# A nanobody against a helical face of a TPM domain

How does a binder grip a surface where oily side chains lie among charged ones? Covering nonpolar groups is usually favorable, but burying a charge without a partner is costly. The helical site on this TPM domain-containing protein from Bacteroidota poses both problems, with leucines and a phenylalanine set among lysines and glutamates.

Target sequence: MLSKEQKNTIVKTIQQAESFTSGEIRVYLNRTGSDSPMEKATKTFERLGMTRTQERNGVLIYLCFSRHQIAILGDQGINEKVPAGFWDDIYLLLAEHFKKGDFTEGICKAVLKIGENLSIFYPHREDDVNELSNDVLEE

Starting nanobody: QVQLQESGGGLVQAGGSLRLSCAASGSSVESSLMTWYRQAPGKQREWVATMGWSGLTAYASSVEGRFTLSRDNAKNTVYLQMNSLKPEDTAVYYCNLYEGGKDYWGQGTQVTVSS

All structures and binding outcomes here are computed, not measured. Residues are numbered sequentially along each chain, not by an antibody scheme. Substitutions are always in the binder, and each mutant is made from, and compared with, the best design so far.

## CDR2 and the helices it faces

Do L56H and Y59F together weaken or strengthen binding?

Prediction: They weaken it. Before the change, the binder's L56 lies against target Q16, A17, F20, L112 and E116, while its Y59 only grazes target T9. The mutant has no reliable pose. A polar histidine may suit the leucine's partly oily niche poorly, but this pair alone cannot assign blame.

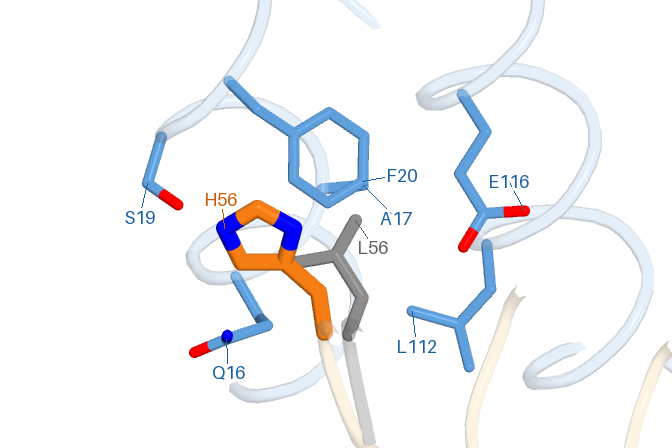
L56H near target Q16, A17, F20, L112 and E116, with the old side chain gray, the new one orange and target residues blue. In every panel, a dashed line is a polar contact in that particular model; the discussion ignores those that don't recur across predictions.

In what direction, if any, would T57L with Y98F move binding?

Prediction: Downward. The binder's T57 lightly touches target Q16 and L112, and its Y98, in CDR3, rests on target L93. Both substitutions remove a hydroxyl, but the mutant cannot be placed with confidence, and the earlier contacts do not reveal which matters.

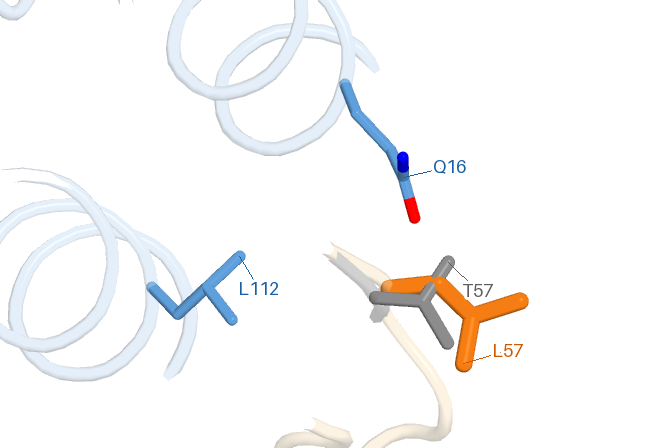
T57L beside target Q16 and L112.

Is Y59F alone harmful or helpful?

Prediction: Neither, apparently, and it is not kept. Phenylalanine grazes target T9 as tyrosine does. Elsewhere, binder T35 loses its hydrogen bond to target K109 and binder E64 its packing on target K12, at no evident cost. This points to L56H as the likely problem in the first mutant.

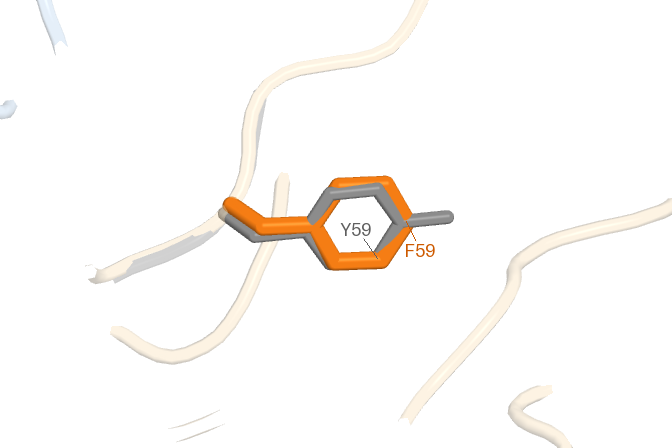
Y59F, with no target residue close enough to draw.

## CDR1 and the CDR2 turn

How does binding shift, if at all, with S31K?

Prediction: It shifts upward, and this becomes the best design so far. Neither serine nor lysine at this CDR1 position holds a steady contact with the target, and binder E64 stops packing on target K12. The contacts do not explain the gain.

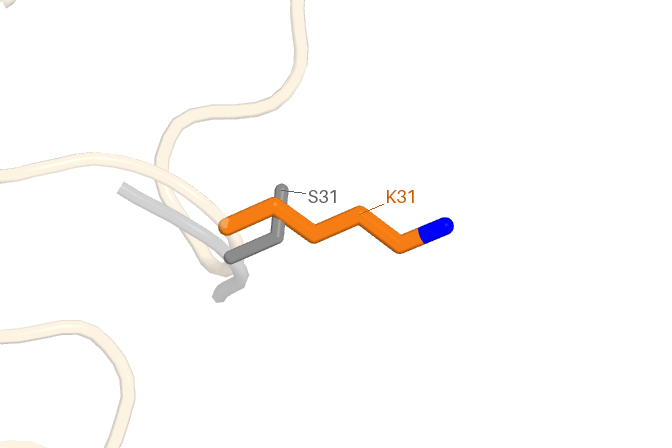
S31K, with no target residue near enough to show.

Briefly: what do S54P and D103E do to binding?

Prediction: They improve it greatly, and both are carried forward. The binder's S54 hydrogen-bonds to target E116, whereas proline, with neither hydroxyl nor backbone NH, leans on target F20. In CDR3, E103 just reaches target K100, where aspartate has no steady partner.

Binder W53 also loses its hydrogen bonds to target E116, and binder S61 its packing on target E5. Meanwhile binder L33 gains target L112 and binder L56 gains target G115. Better nonpolar packing may outweigh the lost bonds, though neither substitution can be credited alone.

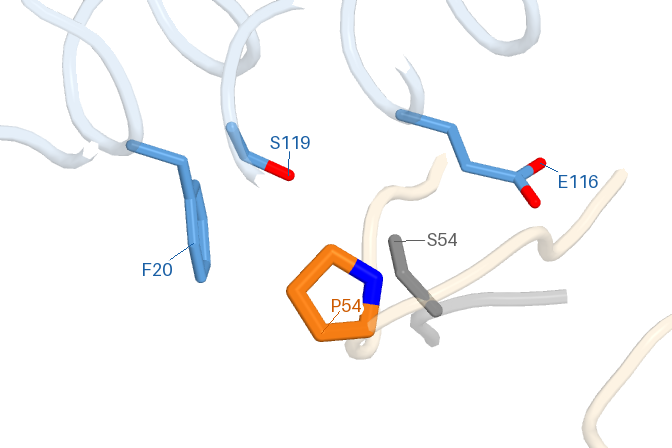
S54P near target F20, E116 and S119.

Do L33A and E103P strengthen or weaken binding?

Prediction: They weaken it severely, leaving no credible pose. The binder's L33 spans target K109, L112 and K113, while its E103 only brushes target K100. Lysine has a long hydrocarbon stem that leucine can cover and alanine probably cannot reach. Proline could also distort CDR3, so the cause remains open.

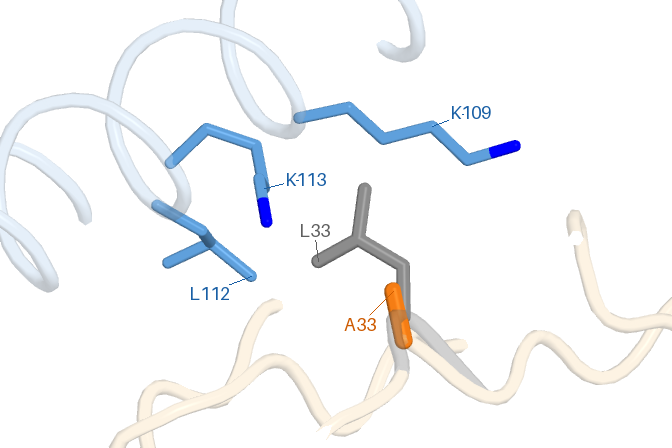
L33A laid onto the earlier design's pose, near target K109, L112 and K113.

Which way, if any, would S28I with P54V move binding?

Prediction: Upward, and both join the best design so far. Binder position 28, in CDR1, has no steady target contact before or after. V54 trades proline's contact with target F20 for packing on target E116 and I120, and its backbone hydrogen-bonds to E116.

The backbones of binder W53, G55 and L56 now bond to that glutamate too, although binder L33 and L56 both leave target L112. Restoring an NH plausibly helps the turn cradle the carboxylate, but a contribution from S28I cannot be excluded.

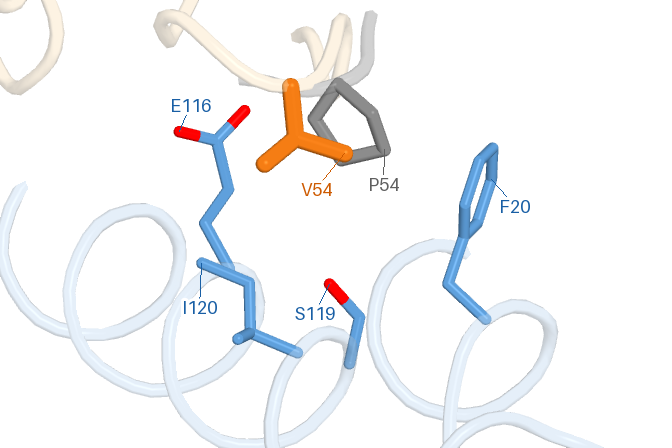
P54V near target F20, E116, S119 and I120.

## CDR3 and the flank of CDR2

Is Y98R with E103S harmful or helpful?

Prediction: Very harmful, apparently. In the best design so far, binder Y98 covers target L93, and binder E103 no longer has a steady partner. The mutant finds no dependable pose. Replacing an aromatic ring with a charged group beside a leucine is the likelier cause, though the two changes are not separated.

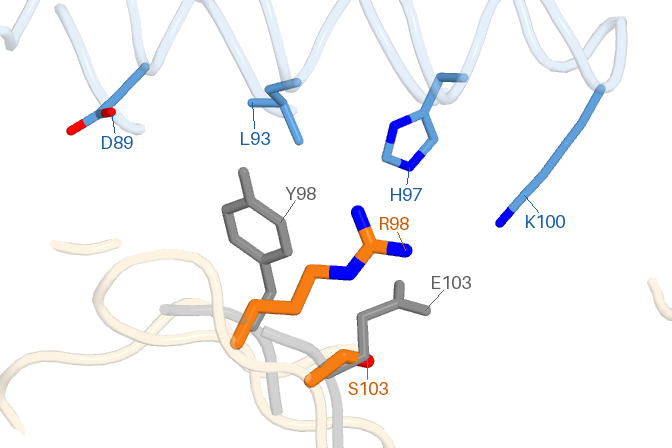
Y98R and E103S laid onto the earlier design's pose, near target D89, L93, H97 and K100.

Can you tell how binding shifts, if at all, with A58K?

Prediction: It shifts sharply downward. The methyl group of binder A58, in CDR2, nestles against target T13, C108 and L112. With lysine there, no convincing pose emerges. This single substitution suggests a space too tight, and too short of acidic partners, for a long cation.

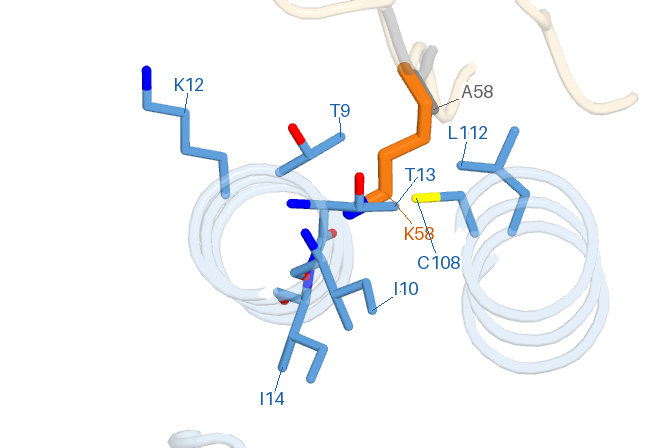
A58K laid onto the earlier design's pose, among target residues including T9, T13, C108 and L112.

In brief: T57S and binding?

Prediction: No real effect, so threonine stays. Binder T57 now hydrogen-bonds to target Q16 through both backbone and side chain, while serine keeps only the backbone bond. The side-chain bond therefore seems dispensable, perhaps because water can replace it.

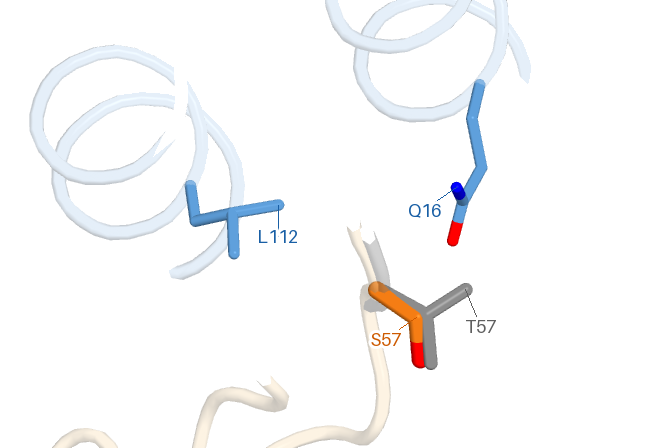
T57S beside target Q16 and L112.

Do V54I and Y98R weaken or strengthen binding?

Prediction: They weaken it greatly, and the pose becomes uncertain. Binder V54 sits on target E116 and I120, and isoleucine adds just one carbon. Arginine again removes the ring that covers target L93. Its presence in both this mutant and the one with E103S makes it the stronger suspect.

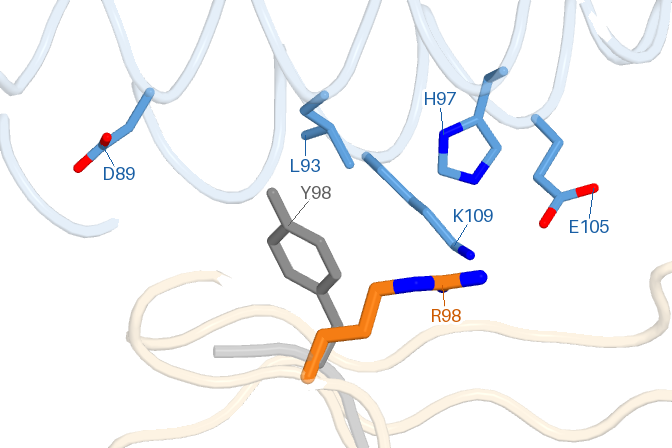
Y98R laid onto the earlier design's pose, near target D89, L93, H97, E105 and K109.

## CDR2 around target F20 and E116

In what direction, if any, would V54K move binding?

Prediction: It stays about level, and valine is retained. Lysine keeps the backbone bond and packing with target E116 but forms no salt bridge to it. Contact with target I120 disappears, while binder L56 regains target L112. Position 54 evidently tolerates quite different side chains, which makes V54I a less likely culprit in the previous mutant.

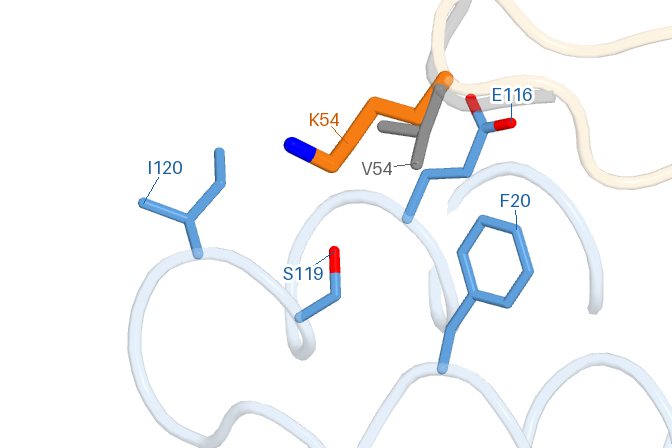
V54K near target F20, E116, S119 and I120.

Is L33V with L56P harmful or helpful?

Prediction: Strongly harmful, apparently. Binder L33 packs against target K109 and K113, but the shorter valine only skims K113. At binder position 56, proline still meets target Q16 and F20 and picks up L112, yet gives up A17, G115 and E116, including the backbone bond that needs an NH.

Binder G55 also loses its bond to target E116, binder V54 leaves target I120, and binder T50 leaves target K109. Both patches loosen, so either substitution could account for the decline.

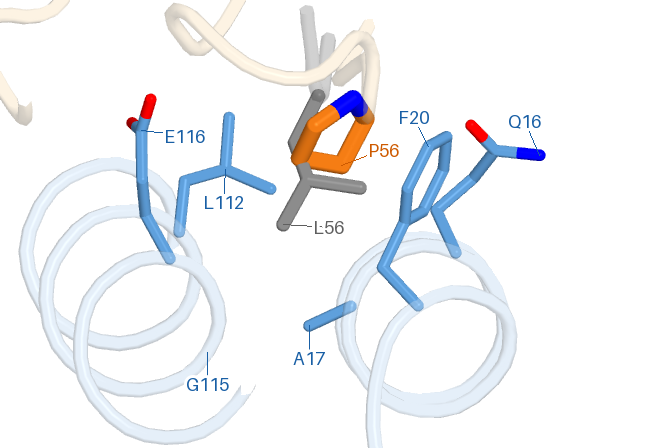
L56P near target Q16, A17, F20, L112, G115 and E116.

How, if at all, does binding shift with L56K and Y98R?

Prediction: It shifts far downward, with no trustworthy pose. Binder L56 fills the niche by target A17, F20 and G115, and binder Y98 covers target L93. Each substitution puts a charge against nonpolar surface. Since Y98R appears in other poor mutants, this says little about lysine alone.

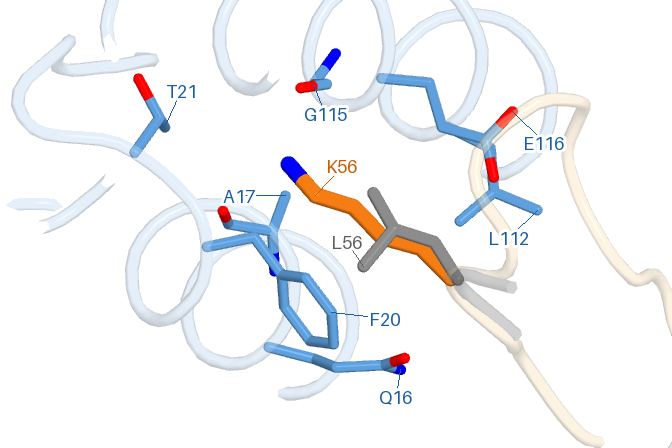
L56K laid onto the earlier design's pose, near target Q16, A17, F20, L112, G115 and E116.

Briefly: what do G52E and L56E do to binding?

Prediction: They impair it badly, and no pose is well supported. Binder G52 lies just within reach of target L112 and E116, and binder L56 both packs on and bonds to E116. Adding carboxylates here probably brings repulsion and crowding while removing the leucine's packing. Their separate effects are unknown.

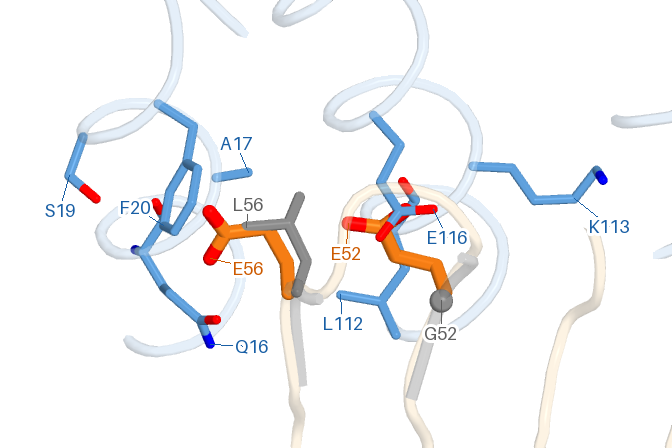
L56E and G52E laid onto the earlier design's pose, near target Q16, F20, L112, K113 and E116.

## What the target wants

The best design overall carries S28I, S31K, S54V and D103E. It has a confidently modelled interface and is predicted to bind far better than the starting nanobody.

Final sequence: QVQLQESGGGLVQAGGSLRLSCAASGSIVEKSLMTWYRQAPGKQREWVATMGWVGLTAYASSVEGRFTLSRDNAKNTVYLQMNSLKPEDTAVYYCNLYEGGKEYWGQGTQVTVSS

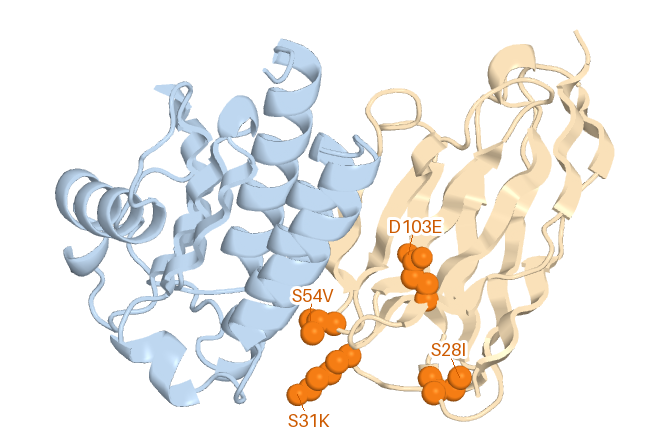
The whole final complex, with the target pale blue, the binder pale orange and side chains that differ from the start shown as orange spheres.

The predictions favor a CDR2 turn whose backbone, from binder W53 to L56, hydrogen-bonds to target E116. Position 54 accepts valine or lysine, and position 57 threonine or serine. They favor leucine at binder position 56 against target A17 and F20, leucine at 33 across target K109 and K113, and tyrosine at 98 over target L93, although these three are changed only in paired substitutions. Binder position 58 appears to need something small, such as alanine. Lysine is favored at 31, where the final model shows a backbone bond to target K113.

The framework contributes contacts that no substitution tests. Binder Y37 hydrogen-bonds to target E105 and K109, binder W47 lies on target T9, E105 and C108, and binder E64 forms a salt bridge with target K12.

The predictions argue most directly against lysine at binder position 58. Less certainly, they disfavor charge at 56 or 98, histidine or proline at 56, shorter side chains at 33, and acids next to target E116.